A nanobody against ribosomal protein bS20

The starting design is a nanobody modelled against the helices of the small ribosomal subunit protein bS20. Nothing here is measured in a laboratory: every structure and every effect on binding is a computed prediction.

Target sequence: MATHRSAEKRDRQNKKRRARNAAVKSQTKTEIKKVLAAVESKDGESSERALKAAVRVIKKAASKGVYHKNNASRKVSRLTRKVAALKKA

Starting nanobody: QVQLQESGGGLVQAGGSLRLSCAASERSFSIEAYGWFRQGPGKEREFAAAIDWSDGSTYYADSVKGRFTISRDNDKNTVYLQMNSLKPDDTAVYYCAAALVNWEEFLREPDFYIYWGQGTQVTVSS

Structure prediction before any mutation:
Amino acid sequence: MATHRSAEKRDRQNKKRRARNAAVKSQTKTEIKKVLAAVESKDGESSERALKAAVRVIKKAASKGVYHKNNASRKVSRLTRKVAALKKA
Amino acid sequence: QVQLQESGGGLVQAGGSLRLSCAASERSFSIEAYGWFRQGPGKEREFAAAIDWSDGSTYYADSVKGRFTISRDNDKNTVYLQMNSLKPDDTAVYYCAAALVNWEEFLREPDFYIYWGQGTQVTVSS
């Protein structure tokens, strides 16, 4: 049975972890939106820069356990293929 | 943007060797991986080999493993495909391709590559 101090410690650690994960997810969504906006604008150079930034953030999120490896892979694949399709014009 | 130019193709007898080269323009600093793909008569384009530009890791299709070697020359922005023990089944147009992202599981897929060369014909006679 956890003591009062043990329960408080676990609670503080859980709050920190949840806050970090939420921040990482928010940053990831922001970078993905930048890729999609650049692709929609058909701006090839901006799309390439945005893709590299988004992939960096997705890789980091996956290494922190915020996203499962398979989820991260799907995000990277989808974004990369969208940029590749734009460059084939 | 990046332009890729293959060279080194030609006619060779079975058992022979060829070295393909793929020169990238001087604006290739954003590229994180290169791949070689091939398309035989009446077939879909298929993966042959890839190299992760950052750490030099290499990947091969089972059909070419042990016979083909992908390598790089950073100073010349050039990737090579050394093809040994060639077989008639290796006859194809060989394409060089470049990816902005070095995500290992997707380096075997053509849709992951953003820049493509025009291809060079390799014909292996029996």
């Amino acid at each position: 049975m956890a003591t009062h101090r043990s329960a408080e410690k676990r609670d503080r650690q859980n709050k920190k972890r949840r806050a970090r994960n939420a921040a990482v997810k928010s940053q990831t969504k922001t970078e993905i939106k930048k890729v999609l906006a650049a692709v929609e604008s058909k701006d090839g150079e901006s799309s390439e820069r945005a893709l590299k930034a988004a992939v960096r953030v997705i890789k980091k999120a996956a290494s922190k356990g915020v996203y499962h490896k398979n989820n991260a892979s799907r995000k990277v694949s989808r974004l990369t293929r969208k940029v590749a399709a734009l460059k084939k014009a | 943007q990046v332009q890729l130019q293959e060279s080194g193709g030609g006619l060779v007898q079975a058992g022979g060797s060829l070295r393909l080269s793929c020169a990238a323009s001087e604006r290739s600093f954003s590229i994180e991986a290169y791949g070689w793909f091939r398309q035989g008569p009446g077939k879909e384009r298929e993966f042959a080999a890839a190299i992760d530009w950052s750490d030099g890791s290499t990947y091969y299709a089972d059909s070419v493993k042990g016979r083909f070697t992908i390598s790089r020359d950073n100073d010349k922005n050039t990737v090579y495909l050394q093809m040994n023990s060639l077989k008639p089944d290796d006859t194809a147009v060989y394409y060089c391709a470049a990816a902005l992202v070095n995500w290992e599981e997707f380096l075997r897929e053509p849709d992951f590559y953003i820049y493509w060369g025009q291809g060079t014909q390799v014909t292996v006679s029996s």

Residues are numbered sequentially along each chain, without an antibody numbering scheme. The binder's CDR3 loop makes most of the contact. Its Leu100, Val101, Trp103, Phe106 and Phe112 cover a target surface that includes Leu51, Val55, Ser73, Val76 and Thr80, while its Glu109 and Asp111 pair with target Arg81 and Lys88. From CDR1, Ser30 and Glu32 reach target Lys52. Every edit is to the binder and is judged against the current lead, initially this design.

What is the predicted effect on affinity of leucine in place of Tyr113? Affinity decreases sharply. This CDR3 tyrosine only grazes target Ala84, yet the model cannot place the leucine variant reliably. So small a contact does not explain the loss; the ring may support the loop's shape.

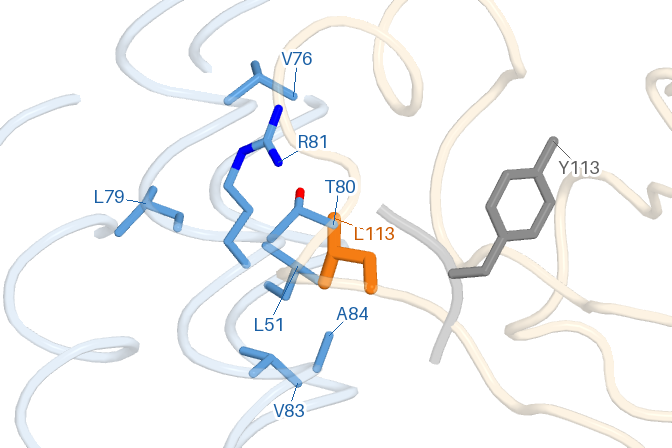
Leucine in place of Tyr113, overlaid on the earlier pose near target Thr80 and Ala84, with the old side chain gray, the new one orange and target residues blue. In every panel, a dashed line is a polar contact in that particular model; the text goes by what most predictions agree on, which may be fewer bonds.

Would the binder be expected to bind better or worse with alanine in place of Phe112? Much worse. The CDR3 ring rests against target Val76 and Thr80, and without it no dependable pose emerges. A methyl group probably covers too little of that surface.

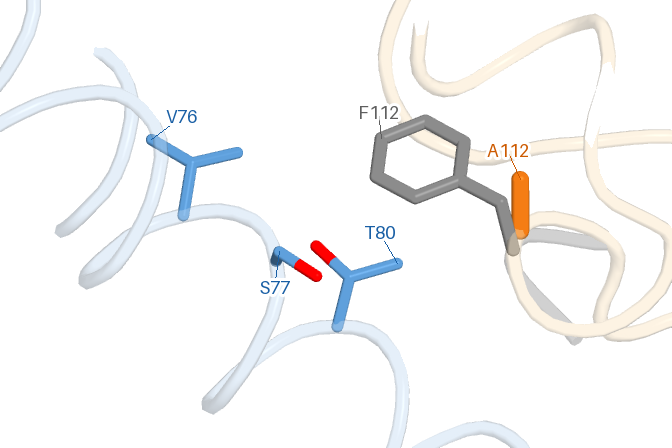
Alanine in place of Phe112, overlaid on the earlier pose by target Val76, Ser77 and Thr80.

If only predicted improvements are worth keeping, does threonine in place of Asn102 qualify? It qualifies; modelled binding goes up, and this becomes the current lead. The CDR3 asparagine hydrogen-bonds to target Lys59, and threonine keeps such a bond while adding one through its backbone. Binder Gln1, Val101 and Ile114 gain contacts with target Lys87, Lys52 and Val83 respectively, although binder Trp103 leaves target Val55 and the Glu109 salt bridge goes. The branched side chain may settle the loop differently.

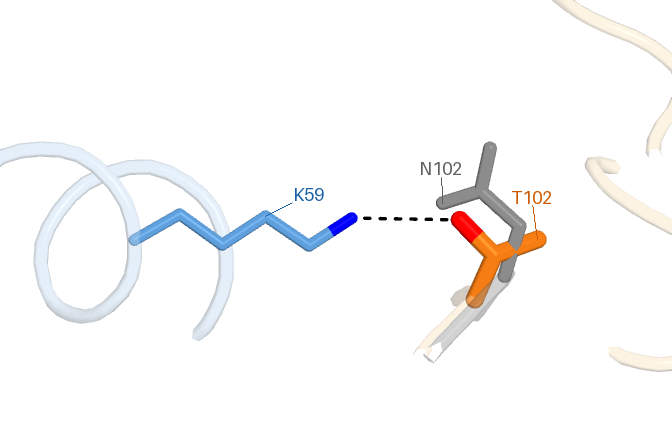
Threonine in place of Asn102, beside target Lys59.

Imagine the current lead with isoleucine in place of Phe106. How would its predicted affinity compare? It is lower. The CDR3 ring lies across target Ser73 and Ser77, whereas isoleucine merely brushes Val76. Binder Phe112 also shifts from target Val76 to Ser77, and Gln1 loses its hydrogen bond. A flat ring seems to suit these small side chains better.

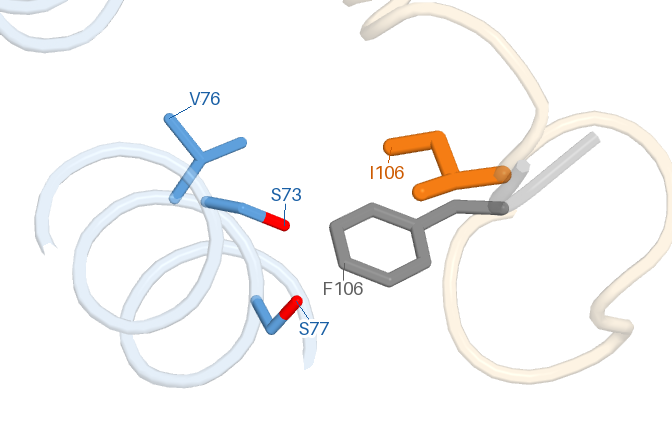
Isoleucine in place of Phe106, with target Ser73, Val76 and Ser77.

Does tyrosine in place of Phe112 hurt predicted binding? Yes, severely. Tyrosine hydrogen-bonds to target Ser77 and still touches Thr80, but gives up Val76. In this pose, the new polar bond apparently cannot pay for the lost hydrophobic contact.

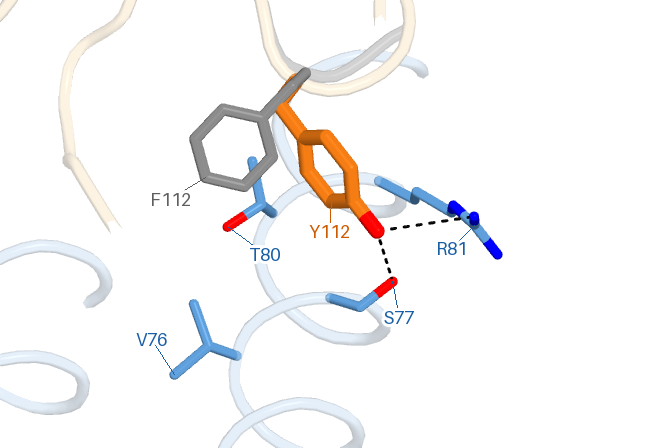
Tyrosine in place of Phe112, with target Val76, Ser77, Thr80 and Arg81.

Plainly, is aspartate in place of Leu100 predicted to help or harm binding? It harms it greatly. This CDR3 leucine leans on target Glu48, and its backbone hydrogen-bonds to Lys52. The variant's placement is uncertain, plausibly because aspartate removes nonpolar surface and brings a negative charge near a glutamate.

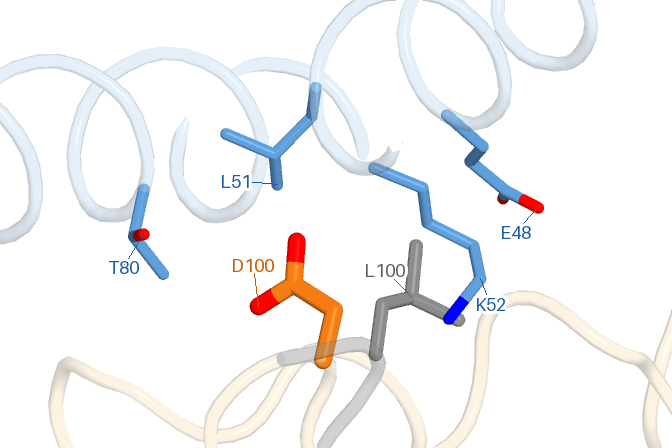
Aspartate in place of Leu100, overlaid on the earlier pose by target Glu48, Leu51 and Lys52.

How does asparagine in place of Ser30 affect computed affinity? There is no discernible effect, so serine stays. Both residues touch target Lys52 and hydrogen-bond to it through the CDR1 backbone, a bond either one can supply.

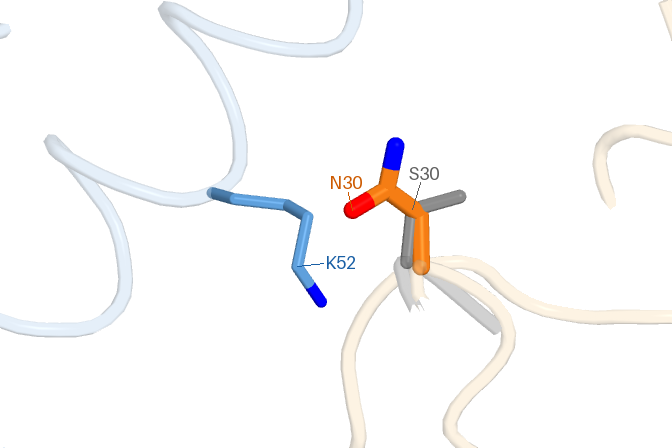
Asparagine in place of Ser30, beside target Lys52.

Is binding predicted to be better or worse with tryptophan in place of Asp111? Better, and the edit joins Thr102 in the current lead. The CDR3 aspartate forms salt bridges with target Arg81 and Lys88; tryptophan instead lies against Val76, Ser77 and Arg81. Burying a broad ring probably outweighs those charge pairs, which compete with water, and the hydrogen bond that Thr102 loses to target Lys59. The loop also sits differently now, with binder Phe112 against target Val55 and Val76.

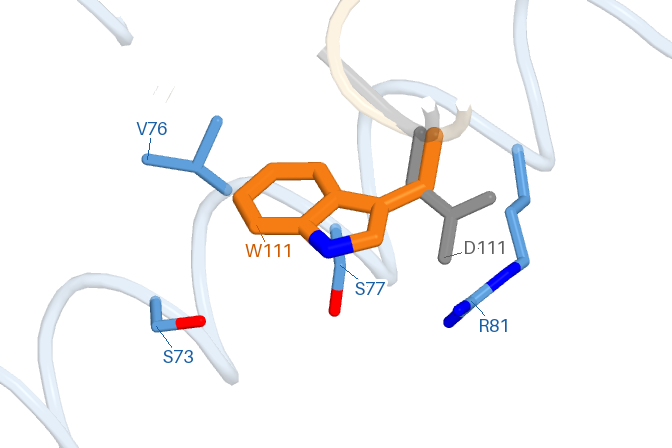
Tryptophan in place of Asp111, with the old binder overlaid on the new pose by target Val76, Ser77 and Arg81.

Does leucine in place of Val101 earn a place as a predicted improvement? It doesn't; binding is flat. Leucine keeps this CDR3 position's contacts with target Lys52 and Val55 and reaches Arg56, while binder Ile114 loses target Lys87. The changes may simply cancel.

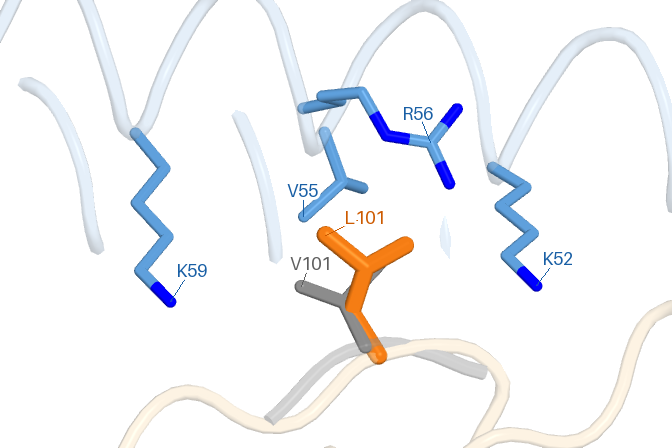
Leucine in place of Val101, with target Lys52, Val55 and Arg56.

Suppose a design differs from the current lead only by leucine in place of Phe106. How does its modelled affinity compare? It is far lower. Leucine trades target Ser73 for Val76 and Ser77, and even a regained hydrogen bond from binder Thr102 to target Lys59 does not rescue it. Both aliphatic replacements lose Ser73, suggesting that the ring's reach matters more than greasiness alone.

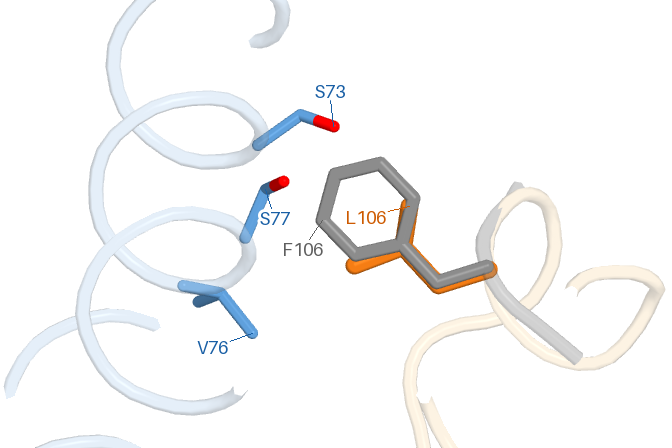
Leucine in place of Phe106, with the old binder overlaid on the new pose by target Ser73, Val76 and Ser77.

Is tryptophan in place of Phe112 expected to hurt binding? Yes, it hurts. Either ring touches target Val55 and Val76, so the contacts leave the decline unexplained. The larger ring system may fit less comfortably.

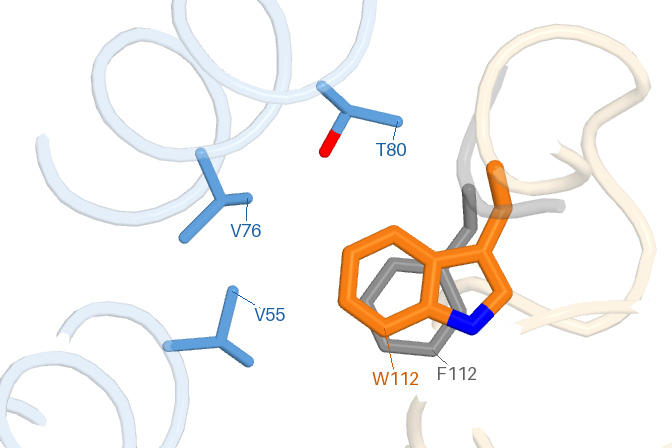
Tryptophan in place of Phe112, with target Val55, Val76 and Thr80.

Does glutamate in place of Phe112 help or harm, according to the prediction? It does great harm. The ring's contact with target Val55 and Val76 gives way to a complex the model cannot settle. A carboxylate would shed water there with no charge partner in either valine, a likely cost.

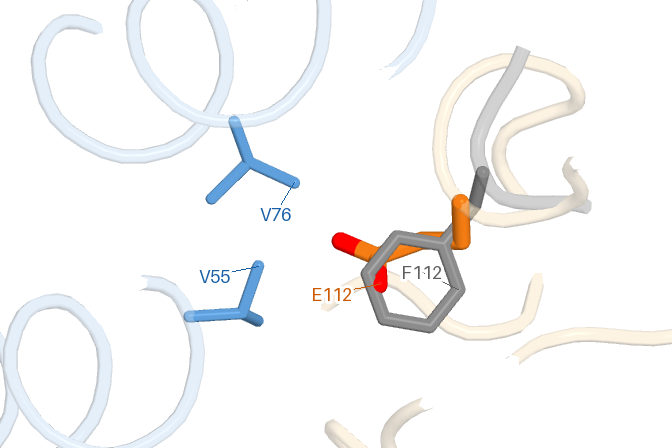
Glutamate in place of Phe112, with target Val55 and Val76.

What happens to predicted affinity with tryptophan in place of Val101? It drops steeply. Tryptophan keeps target Val55 but loses Lys52, and binder Ile114 parts from target Lys87. Since leucine is tolerated, the site seems to accept modest growth but not this much bulk.

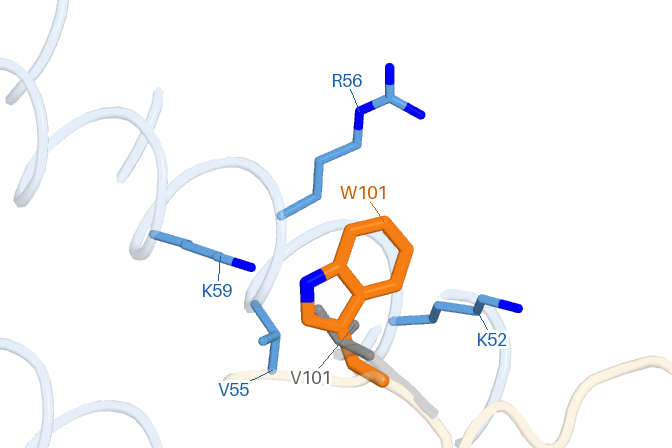
Tryptophan in place of Val101, with target Lys52, Val55, Arg56 and Lys59.

Would asparagine in place of Ile114 make modelled binding better or worse? Far worse. This CDR3 isoleucine rests against target Lys87, and the variant finds no trustworthy pose. A short polar amide is presumably a poor partner for the lysine's hydrocarbon stem.

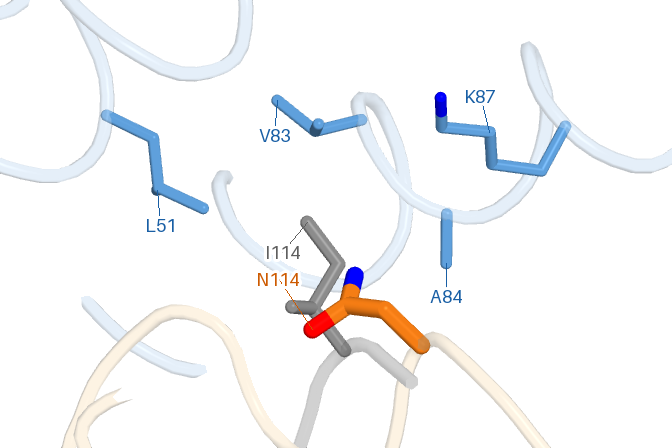
Asparagine in place of Ile114, with target Leu51, Val83, Ala84 and Lys87.

With room only for predicted gains, does phenylalanine in place of Ile114 make the cut? It doesn't; binding is about level, and isoleucine stays. The ring keeps target Lys87 and adds Leu51, Thr80, Val83 and Ala84. The position appears to want nonpolar character, but wider contact brings no automatic reward.

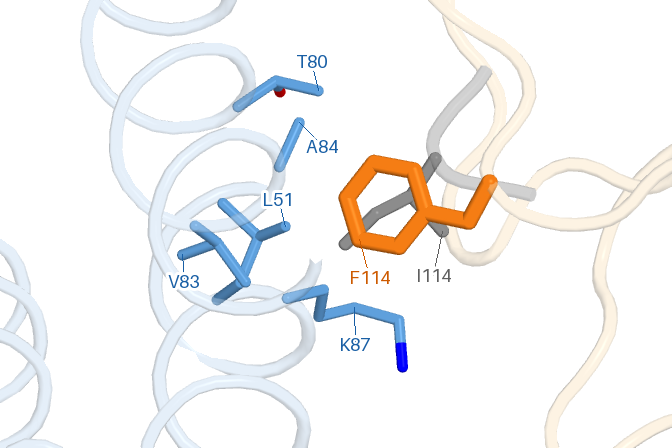
Phenylalanine in place of Ile114, with target Leu51, Thr80, Val83, Ala84 and Lys87.

Picture the current lead with serine in place of Glu105. Where does its predicted affinity stand? Roughly unchanged, so the edit is set aside. The CDR3 glutamate lies against target Lys69, which serine hardly reaches. That contact seems to contribute little.

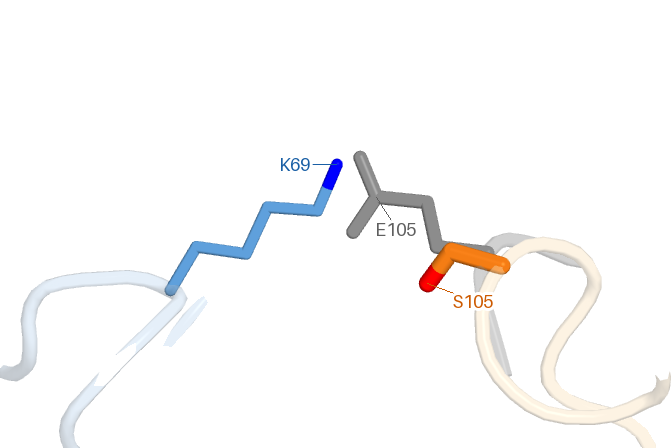
Serine in place of Glu105, beside target Lys69.

Does lysine in place of Leu100 damage computed binding? Yes, heavily. Leucine now nestles against target Glu48, Leu51 and Lys52, and the lysine variant cannot be positioned with any certainty. With both charges failing here, the likelier common cause is the loss of leucine's nonpolar fit.

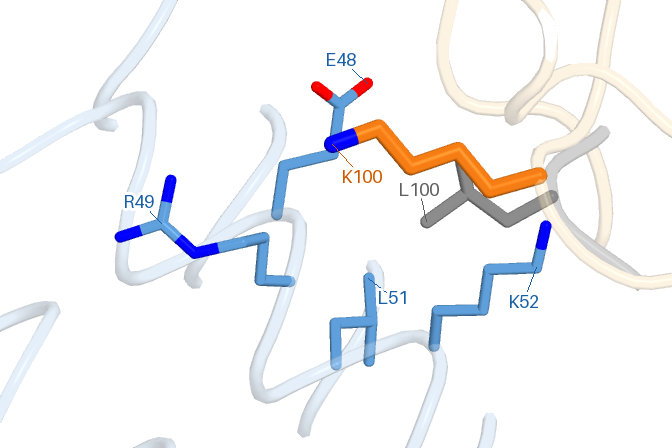
Lysine in place of Leu100, overlaid on the earlier pose by target Glu48, Leu51 and Lys52.

Simply put, should leucine in place of Trp103 help or harm predicted binding? It harms. The CDR3 tryptophan spans target Val55, Ile58, Lys59, Ala62 and Ala72, while leucine retains only Lys59. It is probably too small to cover this largely hydrophobic patch.

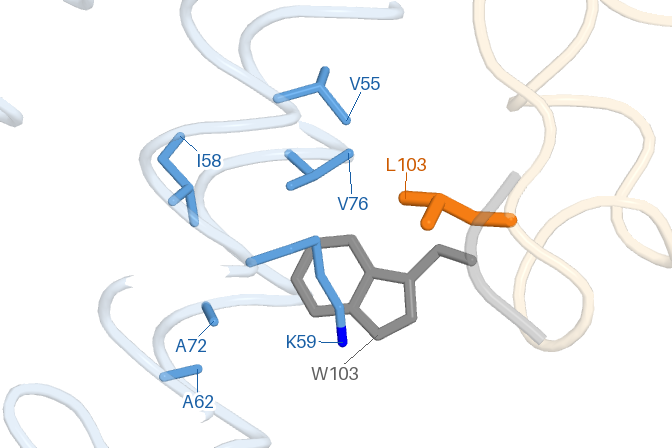
Leucine in place of Trp103, with target Val55, Ile58, Lys59, Ala62 and Ala72.

What is the predicted effect of tyrosine in place of Phe112, now that the current lead carries Trp111? Affinity increases, and the edit is kept. Tyrosine holds both target Val55 and Val76, while binder Val101 gains target Arg56 and binder Ile114 loses target Lys87. No new hydrogen bond explains the gain. The same edit was very costly before Trp111, which suggests that the reseated loop can take the hydroxyl without surrendering Val76.

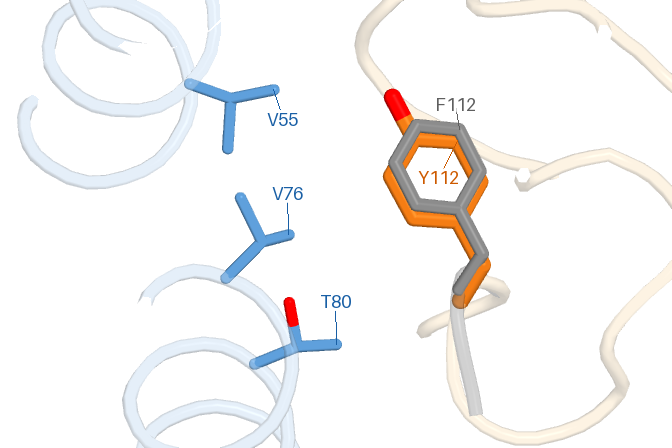
Tyrosine in place of Phe112 in the Trp111 design, with target Val55, Val76 and Thr80.

The best design overall carries Thr102, Trp111 and Tyr112. It is predicted to bind far better than the starting nanobody, with a confidently modelled interface.

Final nanobody: QVQLQESGGGLVQAGGSLRLSCAASERSFSIEAYGWFRQGPGKEREFAAAIDWSDGSTYYADSVKGRFTISRDNDKNTVYLQMNSLKPDDTAVYYCAAALVTWEEFLREPWYYIYWGQGTQVTVSS

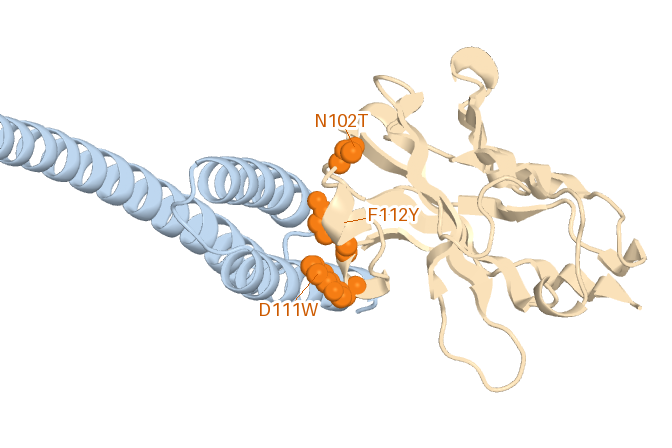
The whole final complex, with the target pale blue, the binder pale orange and the side chains that differ from the start as orange spheres.

The predictions favor a CDR3 that covers the target's nonpolar surface with well-fitted side chains. In the binder, that means leucine at 100 against target Glu48, Leu51 and Lys52, valine or leucine at 101 by Val55, and tryptophan at 103 over the patch around Ile58 and Ala72. They favor threonine at 102, whose backbone bonds to target Lys59, phenylalanine at 106 over Ser73, and tryptophan at 111 on Val76 and Ser77. Binder position 112 wants a single aromatic ring against target Val55 and Val76, with tyrosine preferred only once Trp111 is present. Tyr113 is best retained and position 114 kept hydrophobic, while 30 and 105 tolerate the polar swaps tried.

The predictions disfavor charge at 100 or 112, a polar amide at 114, tryptophan at 101 or 112, and smaller aliphatic residues in place of the rings at 103, 106, 112 and 113. Although this target is rich in lysine and arginine, they reward a snug fit around its valines more clearly than they reward charge pairing.